Side chains at the interface between a minibinder and ExbD

The starting design was a 69-residue minibinder with this sequence: SKEEIKKELSEHGLKYNEDVPDEYLLLVIAVAKGKLKLTPKQKKKFVNELKEHADAEKIKDYIDVILNN

Its target was the biopolymer transporter ExbD from Xanthomonas, represented by this sequence: MVTRTITLDLPQATNQPRVPLEPPAPIALRLDAEGQVFWNASPVSLQALQPRLTDTMRETAGNQPELRIAANQDAEYAVLAKVLAAAKNAQVQRIAFVQ

Computed backbone of the complex, before any changes:
């Protein structure tokens, strides 16, 4: 009887890869002088921004990434204001303005 | 929420102004808290955008916060 030889369903000989309490990498939002917004260097429309933030905040299981907002010095405040409002509406808890 | 915005404005001695879009009020709060730093040119640009929404007399407190932070 050697289920005792215990076929180890050791699916992984490696250490467990899950470190559930470490926060995800920060989200980098960049606003250029022309009013374009970039999410981690990829363009995103203002219209898509709030839904994408909402989905990301829900997927991070209460351990939210930090949102880092970098605005070009010539960016319009109307655009920056809408980005901040989208983040607040998506319930982003950690927002930093970076330069 | 508007109640959160009103609370944070009052903590900095500022009154809520209905003519200013709430998203701009969030930026004023961020400047007042020192979380958003602006150059003198940026301060002028922000103030000019605010003046498109409300009389300068009624938003003088916001303008003062922006110019002095």
């Amino acid at each position: 009887m050697v289920t005792r030889t215990i076929t180890l369903d050791l699916p992984q000989a490696t250490n467990q890869p899950r470190v559930p309490l470490e926060p995800p990498a920060p989200i980098a939002l960049r606003l250029d002088a022309e009013g374009q917004v970039f999410w981690n260097a990829s363009p995103v429309s203002l219209q898509a921004l709030q839904p994408r933030l909402t989905d990301t905040m829900r997927e991070t299981a209460g351990n939210q990434p930090e949102l880092r907002i970098a605005a070009n010095q010539d960016a319009e405040y109307a655009v920056l204001a809408k980005v901040l409002a989208a983040a607040k509406n998506a319930q982003v808890q950690r927002i930093a303005f970076v330069q | 929420s508007k109640e959160e915005i009103k609370k944070e404005l009052s903590e900095h001695g500022l009154k809520y102004n209905e003519d200013v879009p709430d998203e701009y009020l969030l930026l004023v709060i961020a400047v007042a808290k020192g979380k958003l730093k602006l150059t003198p040119k940026q301060k002028k640009k922000f103030v000019n955008e605010l003046k498109e929404h409300a009389d300068a007399e009624k938003i003088k407190d916001y303008i003062d916060v922006i110019l002095n932070n």

All structures and binding effects described here, however plausible, were computed rather than measured.

The binder met the target with its second and third helices and the loop between them. On helix 2, Glu23 lay against target Ala81, Tyr24 against Tyr77 and Ala78, Leu26 against Leu84 and Ala85, and Leu27 against Tyr77, Leu80, Ala81 and Leu84. In the loop, Leu36 touched target Phe97. Binder Leu38, Lys45, Phe46 and Glu49 gathered around target Tyr77, and Glu49 also hydrogen-bonded to the backbone of target Tyr77 and Ala78. Each candidate was made from, and compared with, the best design so far, called the template.

Candidate 1. Applied to this binder, Gln42 to Tyr was predicted to be highly detrimental to binding. On helix 3, Gln42 had only grazed target Gln73 and Tyr77. The candidate could not be placed reliably on the target, so crowding by the larger ring was only a possible explanation. The template stayed as it was.

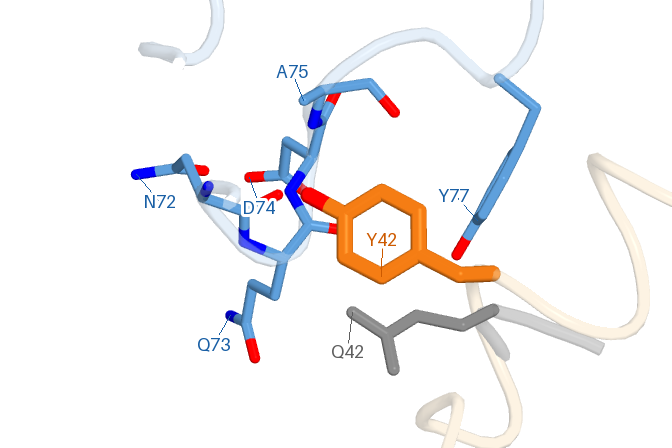
Gln42 to Tyr is overlaid on the earlier pose near target Gln73, Asp74 and Tyr77, with the old side chain gray, the new one orange and target residues blue. In every panel, a dashed line is a polar contact in that particular model; some don't hold up in repeat predictions, and the text doesn't count them.

Candidate 2. For Leu27 to Phe with Phe46 to Tyr, predicted affinity declined steeply from the template. Leu27 had sat amid the target's hydrophobic patch, Phe46 had touched target Tyr77, and no dependable binding arrangement remained. Extra bulk or a buried hydroxyl may have disturbed the fit, but neither substitution could be blamed alone. Both were dropped.

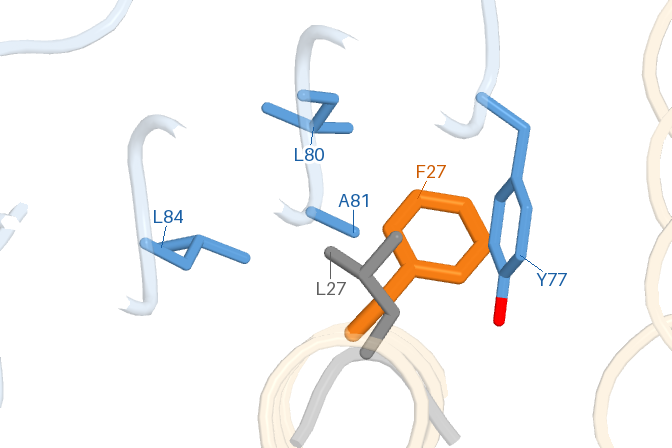
Leu27 to Phe is shown with target Tyr77, Leu80, Ala81 and Leu84.

Candidate 3. The short version for Leu26 to Val: much worse predicted binding. Leucine had covered target Leu84 and Ala85, whereas the valine candidate found no convincing position and was discarded. Valine is shorter and branches at its beta carbon, so it may have reached less well or suited helix 2 poorly.

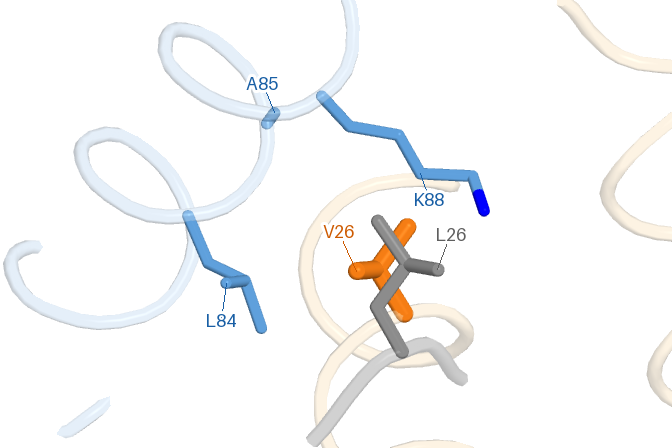
Leu26 to Val is shown with target Leu84, Ala85 and Lys88.

Candidate 4. Once the binder acquired Asn48 to Lys, the complex was expected to be much more stable. Neither side chain at this helix 3 position made lasting contact with the target. Elsewhere, binder Glu23 gained a salt bridge to target Lys82. The benefit was presumably indirect, perhaps because lysine favors a helix more than asparagine does. This candidate became the template.

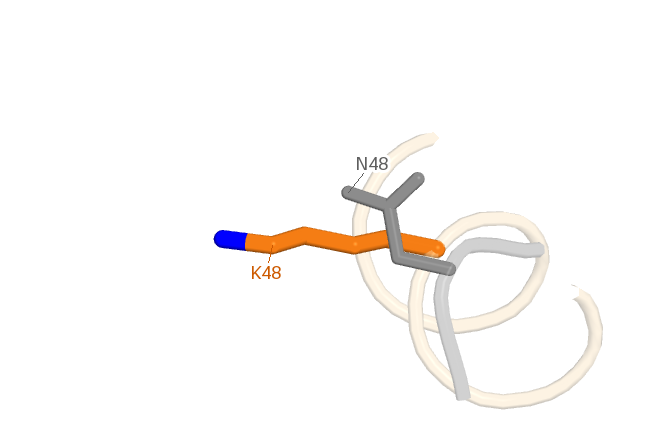
Asn48 to Lys is shown with no target residue near enough to draw.

Candidate 5. Applied together, Leu26 to Ile and Glu49 to Asp were predicted to harm binding severely. The binder shifted, and Ile26 touched target Leu84 and Phe97 instead of Leu84 and Ala85. Asp49 made a hydrogen bond to target Tyr77 but lacked glutamate's hold on the backbone of Tyr77 and Ala78, plausibly for want of reach. Binder Glu23 also lost its salt bridge. New contacts elsewhere apparently did not compensate, and the pair was dropped with its effects unseparated.

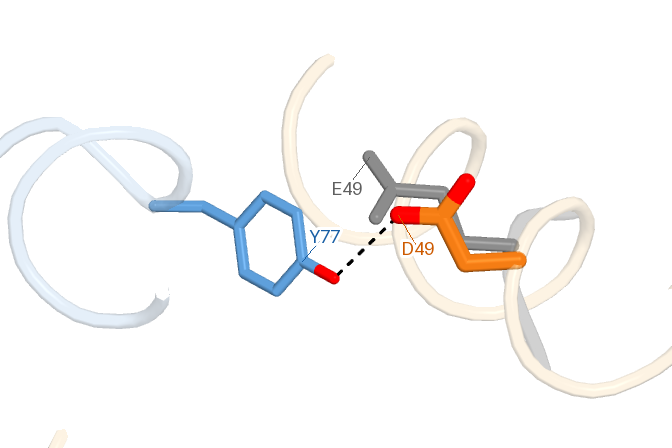
Glu49 to Asp is shown beside target Tyr77, with the old binder overlaid on the new pose.

Candidate 6. With Lys35 to Trp and Gln42 to Phe, computed affinity fell far below the template's. Loop residue Lys35 had only brushed target Phe97, and Gln42 had been similarly peripheral. No trustworthy complex emerged, and neither substitution was kept. The result echoed the earlier aromatic ring at position 42, although the tryptophan could also have been responsible.

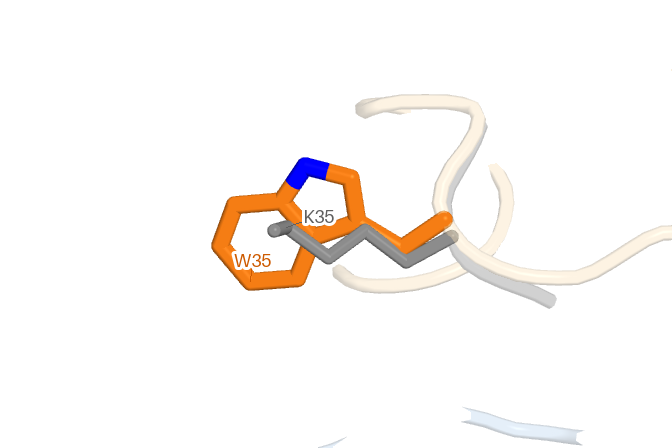
Lys35 to Trp is overlaid on the earlier pose, with no target residue near enough to draw.

Candidate 7. In short, Tyr24 to Phe gave better predicted binding. The ring still lay against target Tyr77 and Ala78, while the template's hydrogen bond from Tyr24 to the Ala78 backbone disappeared. A polar group must shed water to enter an interface, and this bond may not have repaid that cost. Phe24 was carried forward.

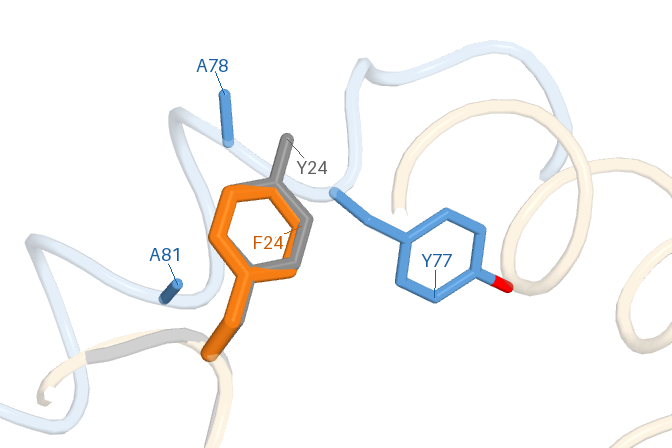
Tyr24 to Phe is shown with target Tyr77, Ala78 and Ala81.

Candidate 8. With Lys35 to Glu and His53 to Lys in the binder, the modelled complex became more stable. Glu35, like the lysine, only skimmed target Phe97, and position 53 on helix 3 had no persistent target contact before or after. The contacts did not explain the gain, and neither substitution could claim it alone. Both entered the template.

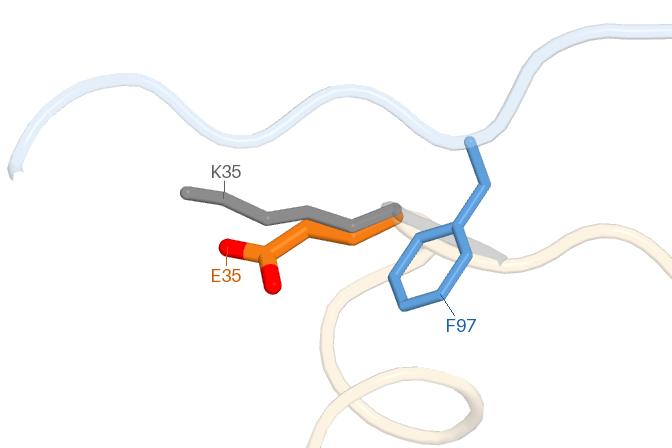
Lys35 to Glu is shown with target Phe97.

Candidate 9. Applied to this template, Pro40 to Lys was predicted to be neutral for binding. Neither residue engaged the target steadily from this site on helix 3, which may explain the tolerance. Binder Glu23 picked up a contact with target Lys82, without evident benefit. The template kept its proline.

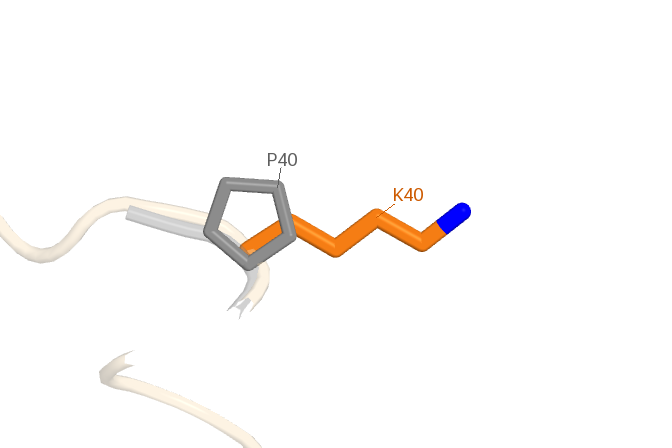
Pro40 to Lys is shown with no target residue within drawing range.

Candidate 10. For Phe24 to Met, predicted affinity showed no real departure from the template. Methionine only grazed target Ala78 and Ala81, where the ring had rested on Tyr77 and Ala78, and binder Leu26 lost touch with target Lys88. An aromatic ring therefore seemed dispensable here, though Phe24 was retained.

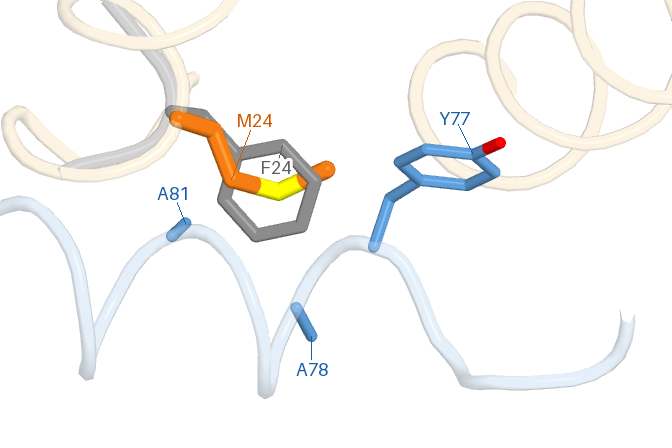
Phe24 to Met is shown with target Tyr77, Ala78 and Ala81.

Candidate 11. The short version for Glu23 to Leu: far weaker expected binding. Leucine kept the contact with target Ala81 and added Ala85, so lost packing was no explanation. Glutamate's charge may have suited the neighborhood of target Lys82, even though the earlier salt bridge was no longer a steady feature. Glu23 stayed.

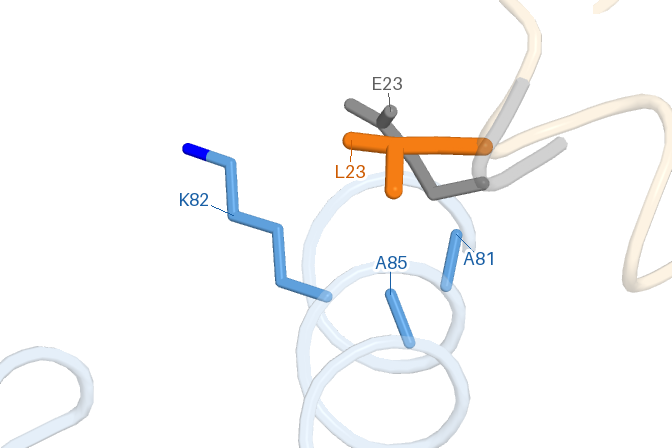
Glu23 to Leu is shown with target Ala81, Lys82 and Ala85.

Candidate 12. Once the binder acquired Leu38 to Lys and Gln42 to Ser, the complex was predicted to be much less stable. Leu38 had pressed on target Tyr77 from the loop, while Gln42 had hardly reached it. The candidate had no reliable placement and was set aside. Putting a charge in place of a hydrophobic contact was a plausible cause, but the serine could not be excluded.

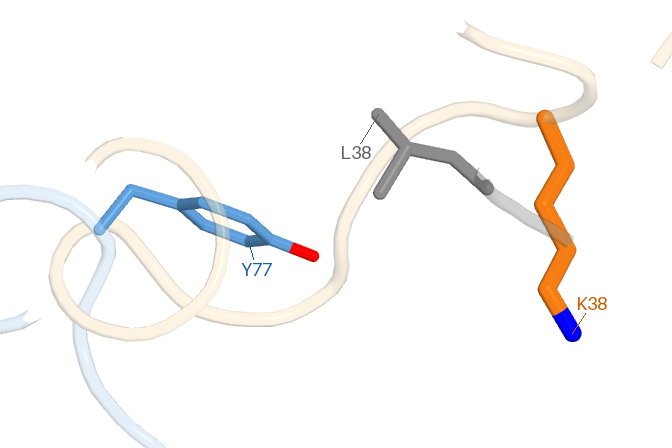
Leu38 to Lys is overlaid on the earlier pose beside target Tyr77.

Candidate 13. In this binder, Leu26 to Tyr was predicted to be roughly neutral for binding. Tyrosine covered the same target residues as leucine, namely Leu84, Ala85 and Lys88, and binder Glu23 gained contact with target Lys82. The site apparently had room for a larger side chain, but the template kept leucine.

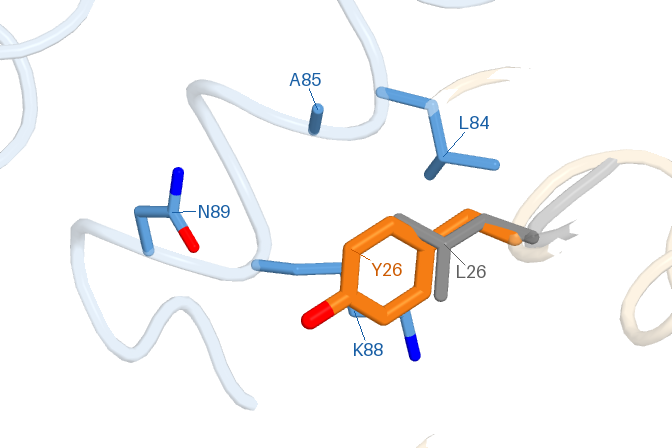
Leu26 to Tyr is shown with target Leu84, Ala85, Lys88 and Asn89.

Candidate 14. For Leu26 to Ile alone, computed affinity dropped sharply from the template. Isoleucine held target Leu84 and Ala85 but lost Lys88. Nearby, binder Leu27 parted from target Leu84, and binder Ala30 from target Phe97. Since valine had also fared badly while tyrosine was tolerated, beta branching seemed a likelier problem than size. The substitution was rejected.

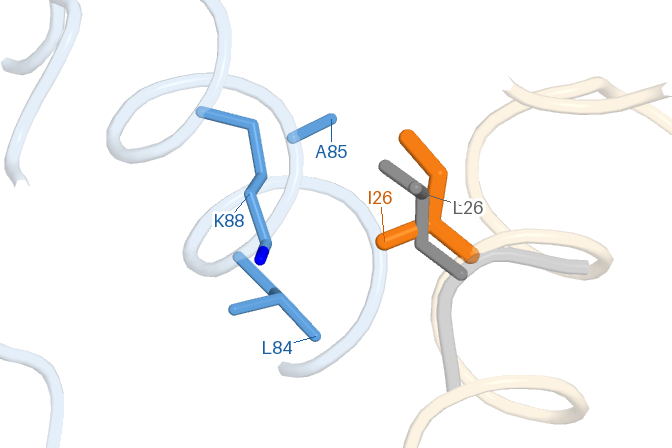
Leu26 to Ile is shown with target Leu84, Ala85 and Lys88.

Candidate 15. In brief, Lys51 to Ile gave much worse predicted binding. Neither residue at this helix 3 position held on to the target, yet the interface rearranged. Binder Leu38 lost target Tyr77 and Glu49 lost target Glu76, while binder Glu35, Leu36 and Thr39 gained contacts. A hydrophobic, beta-branched residue may have disturbed the helix or its placement. Lys51 stayed.

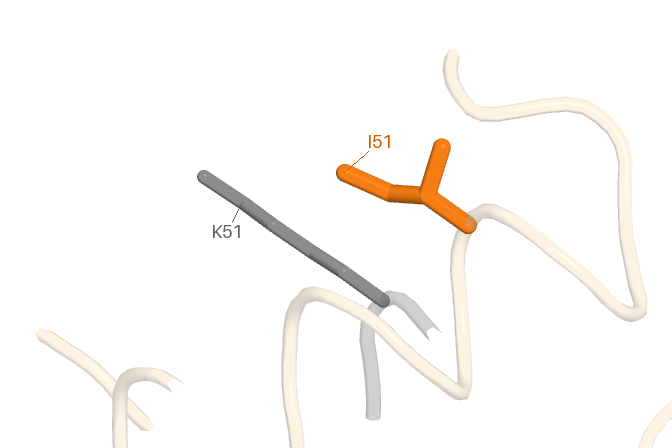
Lys51 to Ile is shown with no target residue close enough to appear.

Candidate 16. With Phe46 to Trp in the binder, the complex was expected to be far less stable. Both rings touched target Tyr77 from helix 3, but binder Gln42 now lay against target Gln73, and Glu49 lost target Glu76. These small changes did not fully explain the decline, though the larger ring may have nudged the helix. Phe46 was kept.

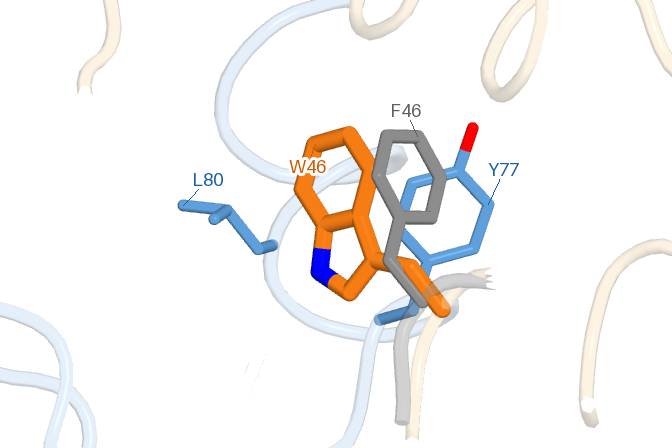
Phe46 to Trp is shown with target Tyr77 and Leu80.

The best design overall was candidate 8, with this sequence: SKEEIKKELSEHGLKYNEDVPDEFLLLVIAVAKGELKLTPKQKKKFVKELKEKADAEKIKDYIDVILNN

It carried Tyr24 to Phe, Lys35 to Glu, Asn48 to Lys and His53 to Lys. Its interface was modelled with confidence, and its predicted binding was far better than the starting design's.

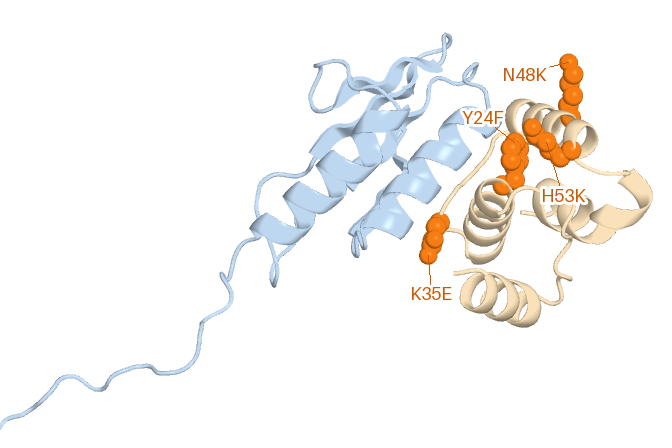
The final complex is shown with the target pale blue, the binder pale orange and the substituted side chains as orange spheres.

Taken together, the predictions favored a closely fitted hydrophobic face along the target helix from Tyr77 to Lys88. Binder Leu27, Leu38, Lys45 and Phe46 surrounded target Tyr77, while the long, acidic Glu49 reached the backbone of target Tyr77 and Ala78. At the edges, binder Ala30 and Leu36 met target Phe97, and Lys41 formed a salt bridge with target Asp74. The case for keeping Leu27, Leu38 and Glu49 rested on their contacts and on paired substitutions only.

Elsewhere on the binder, the predictions preferred glutamate over leucine at 23, a nonpolar phenylalanine or methionine at 24, and leucine or tyrosine at 26. Outside the main contact surface, they favored lysine at 48 and 51, and Glu35 together with Lys53. They argued against beta branching at 26 and 51, tryptophan at 46, and tyrosine, perhaps any aromatic ring, at 42.